How can one protein grip a surface where greasy side chains, aromatic rings, histidines and charges of both signs lie close together? That is the puzzle set by this patch of strands and loops on a HIT domain-containing protein from Methanomicrobiales. The binder, a nanobody, must shield carbon from water without leaving polar groups buried and unpaired.

Target sequence: MLLANDLAYARFDLYPVSPGHLLLIPFRHVASFFEATEAEQAALLSLVHDARRLLDERYAPDGYNIGVNIGAAAGQSVMHLHVHVIPRYVGDMEDPKGGVRGVIPGRRGY

Starting nanobody: QVQLQESGGGLVMTGGSLRLSCAVSGRTENIDLMAWFRQAPGKEREFVSGMLYDSTSAYSADSVKDRFTISRDKTKNTVYLQMNSLKPEDTAVYYCAAFLALTEYSKPPEDDTDYWGQGTQVTVSS

Folding the sequences together gives this model.
């Protein structure tokens, strides 16, 4: 199934961190979420909702992490904007508390 | 190194049909999505229709979704756009595009994420 709208499409990550890991990608070659137009940002958000509906049906995940790597300091190495939608499942790691804070592993805890 | 060549454009009357072809050659193993875009004079390029390269999954923009159909002949490495019930507002240069799978393990990922053909003119006369 192709998830898409007029400005963006979704594909499964070739190296998924979890079952159902999607990338949401604008058609226009832009590197940063902050360089995307307001229409493109709205299209990506709409696609997040479509992705959630698809993933709920196919994988029934227990939660999601959603994020964007912007710039090399944040780990971006592909300079075509992509939004990660990562389904999460109870038990997929020992202690998931902190979520996206884990982008700096020693700082995840609180 | 994906090369795309469009053909099949031309002049057609309102209500007519055309089928555009996009011949795909070069290193095609990483193609994820094939799509058609169009650009009318004085307007921004806009998405028309797209499909996942290795499946029958497709999506068309709302303005054309009941009239235009994207398809692929795997044996000929050719992607088509069937355009029916053409209107004057469909007049544009039509571009074939290939979008590569995005992976941070491929080198160089940034420079080779999408490829475009030269375009083919479609003119719909009233």

Every structure and outcome here is computed rather than measured. Numbering runs sequentially along each chain, not by an antibody scheme, and residues belong to the nanobody unless marked as the target's. Each design is made from and compared with the template, the best design so far.

Problem: What follows from Gly50 to Tyr in CDR2, with Glu110 to Tyr and Asp114 to Asn in CDR3?

Solution: The design ranks far worse and cannot be placed reliably on the target. In the template, Gly50 grazes target Leu2, Asp114 hydrogen-bonds to target His29, and Glu110 has no steady partner. A ring may not fit at position 50, but any of the three could be responsible.

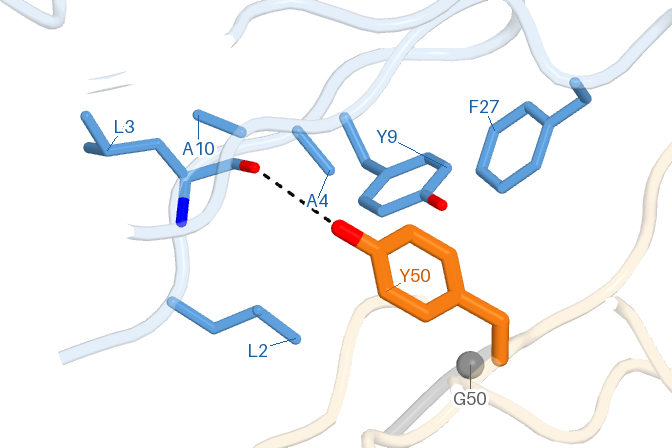
Gly50 to Tyr, with the old residue gray, the new orange, and target residues including Leu2, Tyr9 and Phe27 blue. The close-ups each come from a single predicted structure, whose polar contacts are dashed; only those that persist from model to model count as bonds in the text.

Problem: How does Asp32 to Lys in CDR1 fare alongside Phe99 to Trp and Pro109 to Gly in CDR3?

Solution: Predicted affinity falls steeply, and no dependable pose emerges. The template's Asp32 forms a salt bridge with target Arg11, which lysine would probably repel. Phe99 and Pro109 rest against target Phe27 and Val78 respectively, so packing may suffer too.

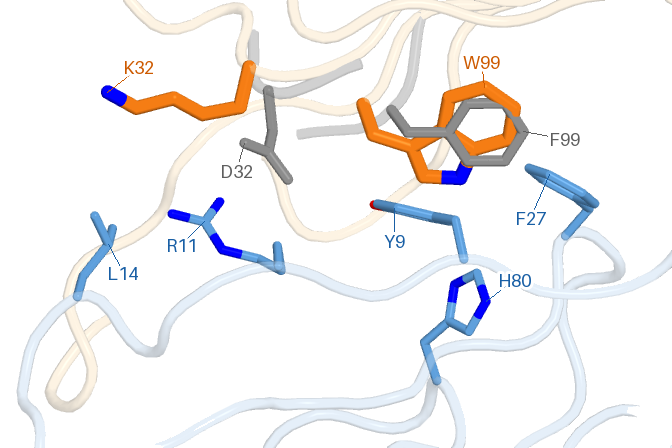
Phe99 to Trp and Asp32 to Lys, laid onto the template's pose near target Arg11 and Phe27.

Problem: What about Ser57 to Asp and Ala58 to Val in CDR2, plus Tyr105 to Ile in CDR3?

Solution: The ranking is essentially unchanged, so the template stays. Position 57 keeps target Leu2 but loses its hydrogen bond to the target's Met1 backbone, while position 58 remains peripheral. Ile105 gives up tyrosine's contact with target Tyr15. The contacts do not explain why these losses cost so little.

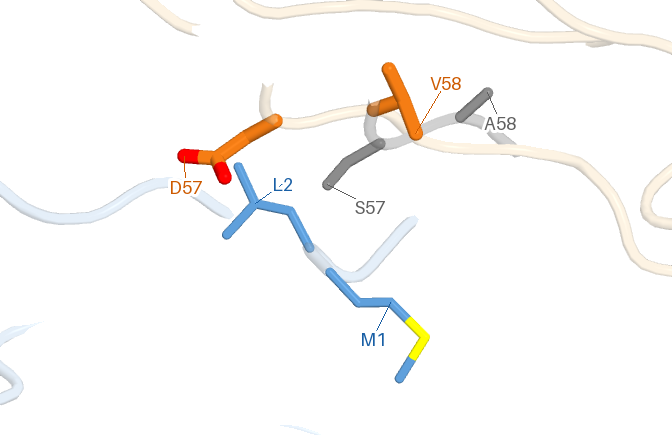
Ser57 to Asp and Ala58 to Val beside target Met1 and Leu2.

Problem: Do Ser57 to Lys and, in CDR3, Leu102 to Tyr help or hurt?

Solution: They are expected to reduce affinity greatly, and the pose becomes uncertain. Leu102 nestles among target Ile25, Val78, His80 and His82, where tyrosine may be too large. Lysine could also disturb the hydrogen bond from position 57 to target Met1.

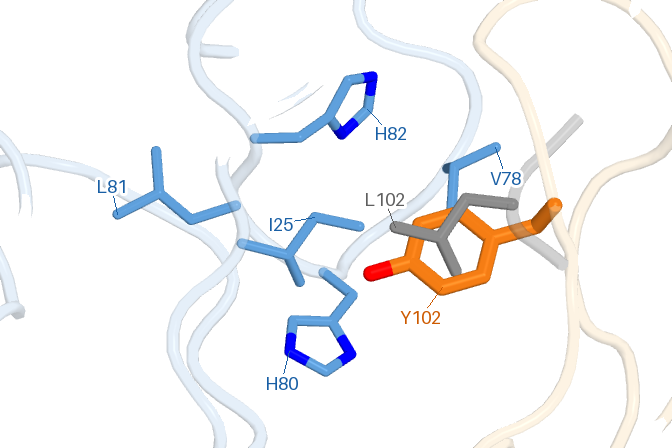
Leu102 to Tyr among target Ile25, Val78, His80 and His82.

Problem: What comes of Leu33 to Val in CDR1, with Gly50 to Tyr and Leu52 to Tyr in CDR2?

Solution: This design ranks far worse, with no trustworthy placement. Leu33 covers target Leu2, Tyr9 and Phe27, and positions 50 and 52 also face that leucine. Two added rings plausibly crowd this corner.

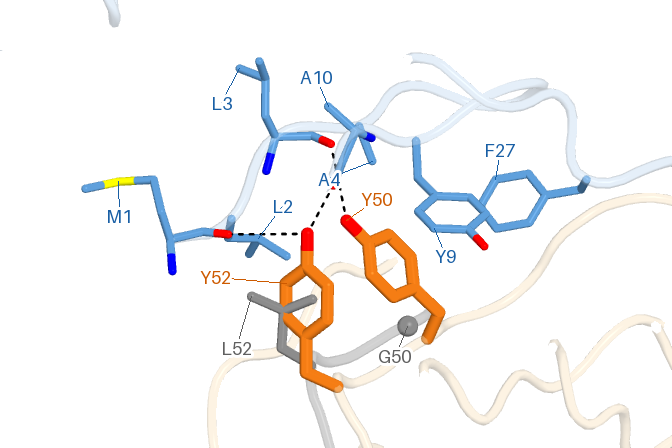
Gly50 to Tyr and Leu52 to Tyr near target Leu2, Tyr9 and Phe27.

Problem: And if the substitutions are Leu33 to Phe and Gly50 to Ile?

Solution: Expected affinity drops sharply, and the binding geometry is unresolved. Both substitutions add bulk beside target Leu2, suggesting that hydrophobic character cannot make up for a poor fit.

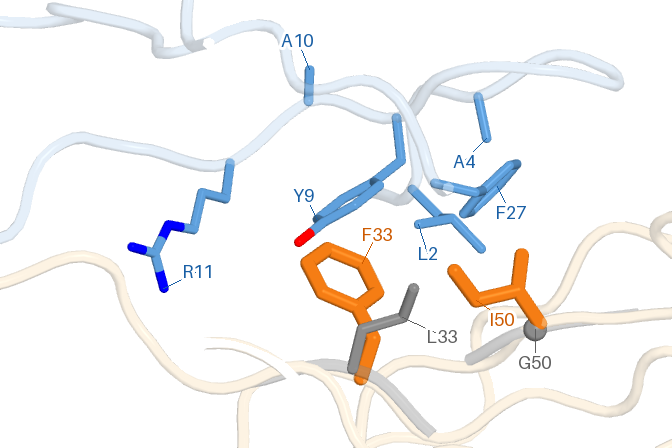
Leu33 to Phe and Gly50 to Ile facing target Leu2, Tyr9 and Phe27.

Problem: What does Thr113 to Ile, in CDR3, do alone?

Solution: It ranks worse. Threonine both touches and hydrogen-bonds to target His80. Isoleucine keeps the contact and adds target His29, but has no hydroxyl for the bond. These histidines seem to prefer a small polar neighbour.

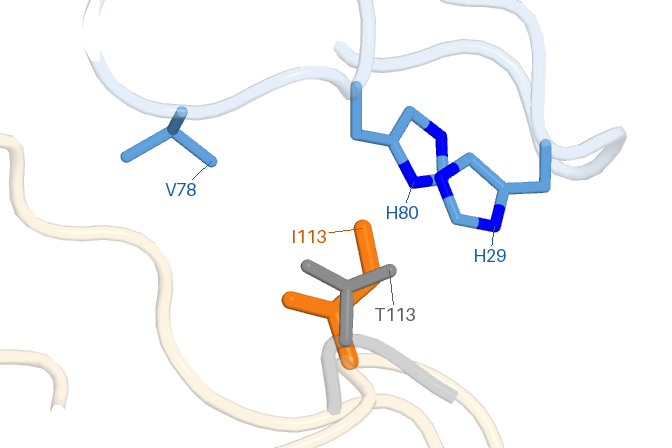
Thr113 to Ile near target His29, Val78 and His80.

Problem: Where do Asp32 to Gly, Leu52 to Gly and CDR2's Tyr59 to Arg lead?

Solution: The result ranks far worse and lacks a credible pose. The glycines remove side chains that engage target Arg11 and Leu2, while arginine replaces a ring lying across target Leu2, Ala4 and Asn5. Their separate costs are unknown.

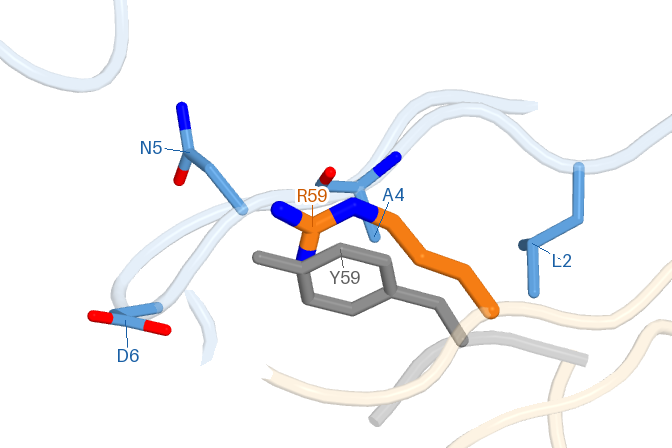
Tyr59 to Arg beside target Leu2, Ala4, Asn5 and Asp6.

Problem: How does CDR3 respond to Tyr105 to Gly, Glu110 to Pro and Asp114 to Lys?

Solution: Modelled affinity is much reduced, and no reliable complex appears. Tyr105's packing against target Tyr15 and Asp114's hydrogen bond to target His29 are both at stake. Glycine and proline may also reshape the loop.

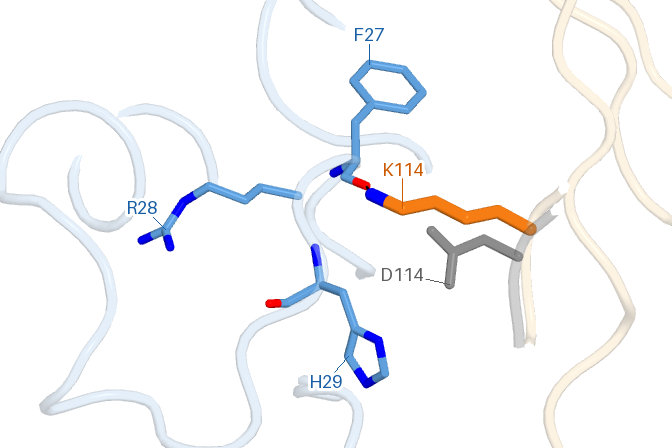
Asp114 to Lys near target Phe27, Arg28 and His29.

Problem: What happens when Ser57 to Asp is paired with Lys107 to Glu in CDR3?

Solution: The pair ranks better and becomes the template. Here Asp57 retains serine's hydrogen bond to the target's Met1 backbone and its contacts with target Met1 and Leu2. Position 107 has no lasting contact before or after, while Asp114 gains packing against target His29. A carboxylate may suit the target's positive amino terminus, though neither substitution is tested alone.

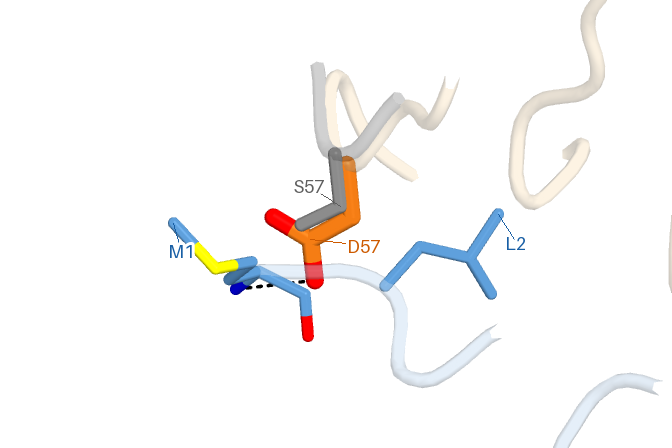
Ser57 to Asp beside target Met1 and Leu2.

Problem: What results from Leu33 to Val with Leu100 to Ser and Asp114 to Glu in CDR3?

Solution: Together they are expected to enhance affinity, and all three carry forward. The pose shifts, and Val33 trades target Leu2 for Met1 while keeping Tyr9 and Phe27. Position 100 stays marginal, and Glu114 loses the hydrogen bond to target His29. Framework Phe47 gains target Ala4 and Asn5 and a backbone hydrogen bond to target Asp6, whereas Leu102 leaves target His80 and His82. The benefit may lie in this overall reseating.

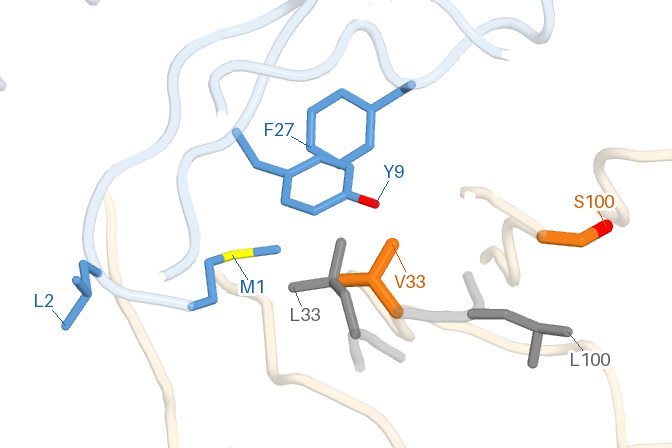
Leu33 to Val and Leu100 to Ser with target Met1, Leu2, Tyr9 and Phe27.

Problem: What difference does Asp32 to Glu make?

Solution: It ranks far worse. Both acids hydrogen-bond to target Tyr9 and form a salt bridge with target Arg11, and glutamate even adds packing against them. The contacts therefore offer no explanation, though the longer side chain may fit only under strain.

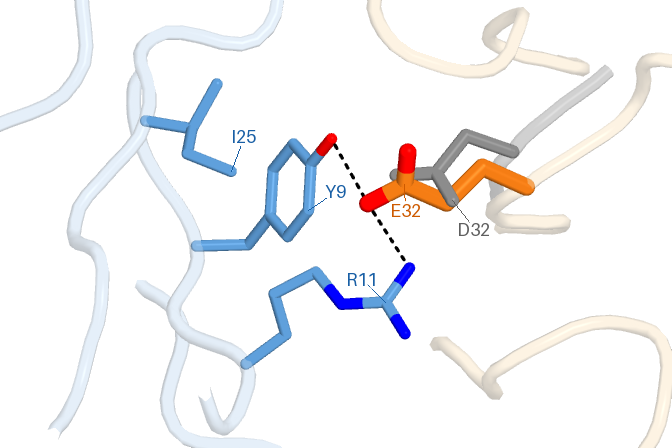
Asp32 to Glu beside target Tyr9 and Arg11.

Problem: How do Leu52 to Arg and Asp57 to Glu compare with the template?

Solution: They are predicted to reduce affinity substantially. Leu52 now lies against target Met1 and Arg11. Arginine gains a hydrogen bond to the target's Ala10 backbone but brings its positive charge close to target Arg11. Glu57 loses the hydrogen bonds to target Met1, and the pose moves. Repulsion and lost bonds could both contribute.

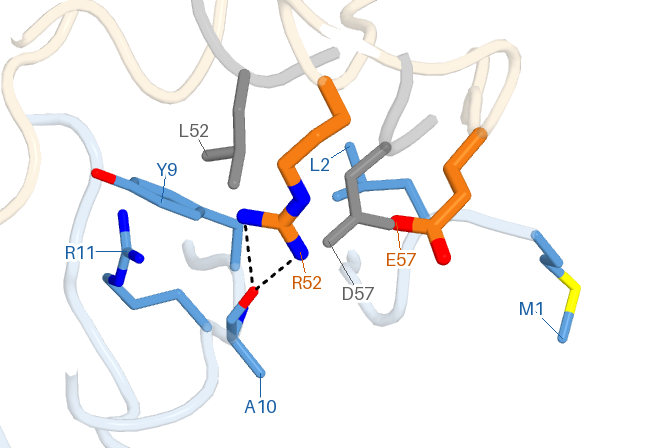
Leu52 to Arg and Asp57 to Glu near target Met1, Ala10 and Arg11.

Problem: What is the effect of Glu104 to Pro in CDR3?

Solution: The design ranks better and takes over as template. Glu104 only brushes target Ser77, whereas proline sits against target Val78. Its nonpolar ring suits valine and may steady the loop, apparently outweighing the contacts that Tyr105 and Pro109 lose with target Ser77 and His29 respectively.

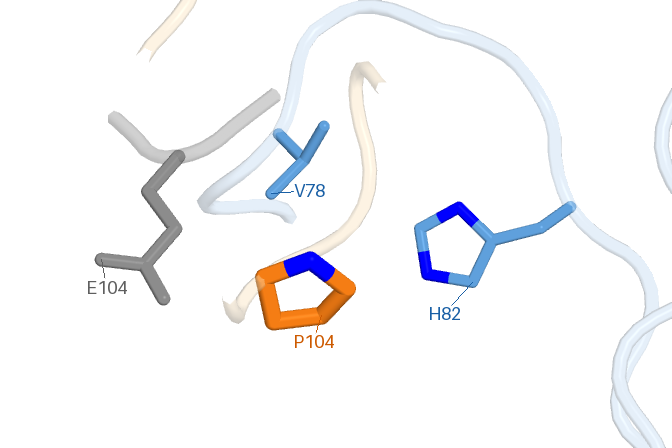
Glu104 to Pro near target Val78 and His82, with the old binder laid onto the new pose.

Problem: How does Ser106 to Asp, also in CDR3, fare?

Solution: It ranks about level and is not kept. Neither residue makes a persistent target contact, so the added charge probably faces water.

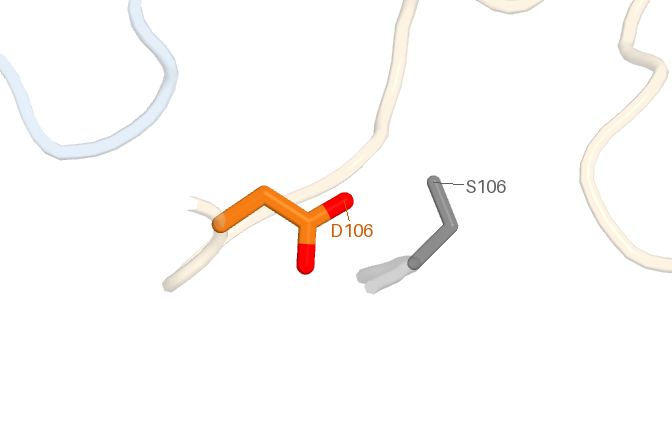
Ser106 to Asp, with the old binder laid onto the new pose and no target residue near enough to draw.

Problem: What if Ser106 to Asp comes with Thr113 to Asp?

Solution: This combination ranks worse. Thr113 now rests against target His29, and aspartate keeps that contact while adding a hydrogen bond. Since Ser106 to Asp is neutral alone, Asp113 is the likely cause, perhaps because stripping water from its charge costs more than the bond repays.

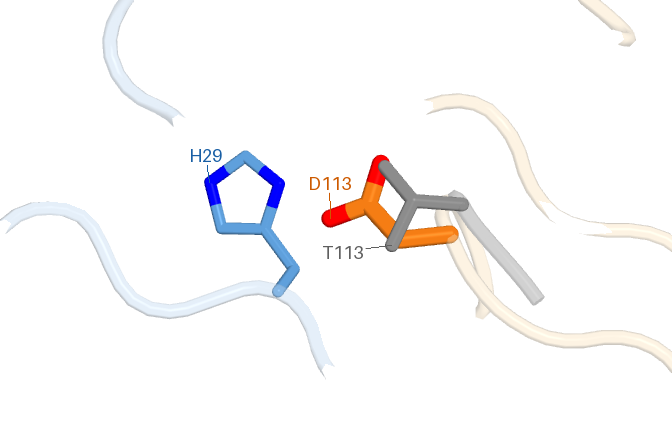
Thr113 to Asp beside target His29.

Problem: What does Met51 to Val do in CDR2?

Solution: It is expected to reduce affinity. Methionine only skims target Leu2, and valine has no steady contact. So small a loss explains little, but Met51 may support the loop's shape.

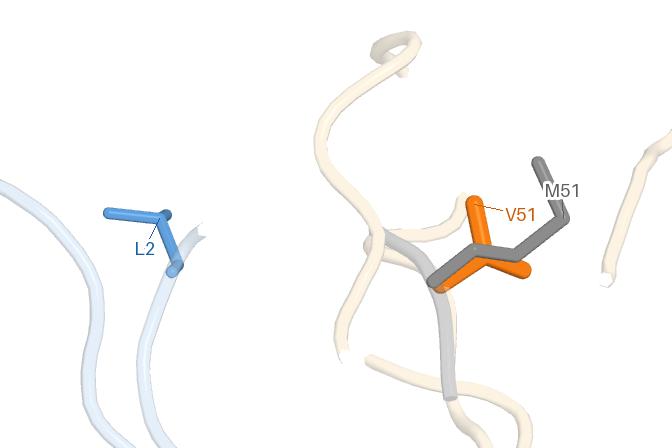
Met51 to Val near target Leu2.

Problem: Where does Phe99 to Leu rank?

Solution: Far worse than the template. Both side chains meet target Phe27, and Thr113 and Glu114 even gain hydrogen bonds to target His29. The contacts alone do not account for the drop, but leucine may be a poor substitute for ring-against-ring packing.

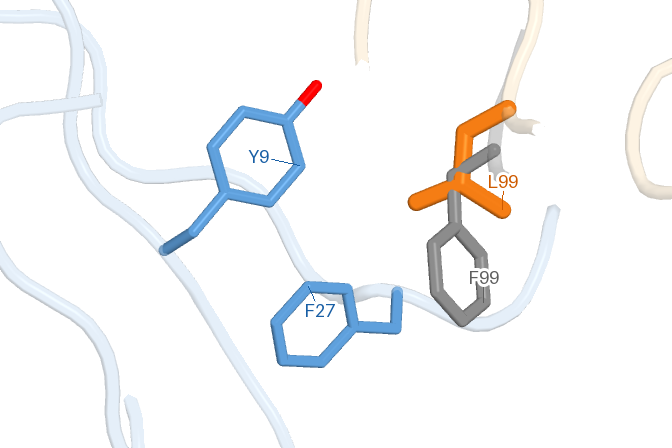
Phe99 to Leu beside target Tyr9 and Phe27.

The best design overall carries Leu33 to Val, Ser57 to Asp, Leu100 to Ser, Glu104 to Pro, Lys107 to Glu and Asp114 to Glu. It ranks far better than the start, and its interface is predicted with confidence.

Final sequence: QVQLQESGGGLVMTGGSLRLSCAVSGRTENIDVMAWFRQAPGKEREFVSGMLYDSTDAYSADSVKDRFTISRDKTKNTVYLQMNSLKPEDTAVYYCAAFSALTPYSEPPEDDTEYWGQGTQVTVSS

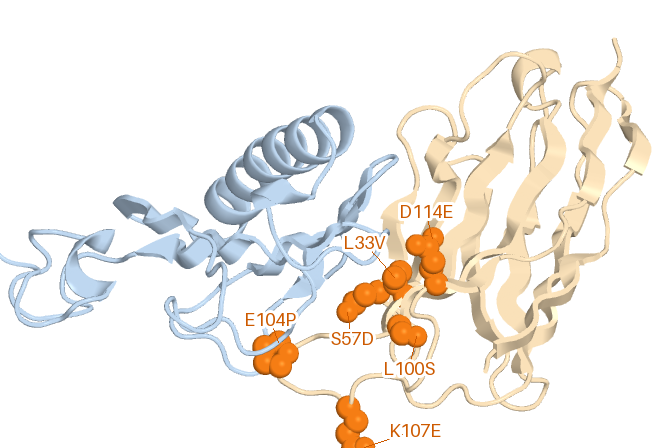
The final complex, with the target pale blue, the binder pale orange and the substituted side chains as orange spheres.

The predictions favor a binder that surrounds target Phe27 with aromatic rings, here Phe37, Phe47 and Phe99, and covers the target's amino-terminal stretch with Leu52 and Tyr59. They favor compact nonpolar residues elsewhere: Val33 on target Tyr9, Leu102 on target His80 and Pro104 on target Val78. Of the retained substitutions, only that proline shows its benefit in isolation.

For polar contacts, the predictions favor short side chains: aspartate at 32 for target Tyr9 and Arg11, aspartate at 57 for the target's Met1 backbone, and uncharged threonine at 113 beside target His29. Tyr105 also engages target Asp13 and Tyr15, though an earlier template tolerates its replacement. The predictions argue against lengthening Asp32, removing the ring at 99, or exchanging Met51 for valine. Less certainly, because the substitutions come in groups, they discourage bulk at 50 and 102 and positive charge facing target Arg11.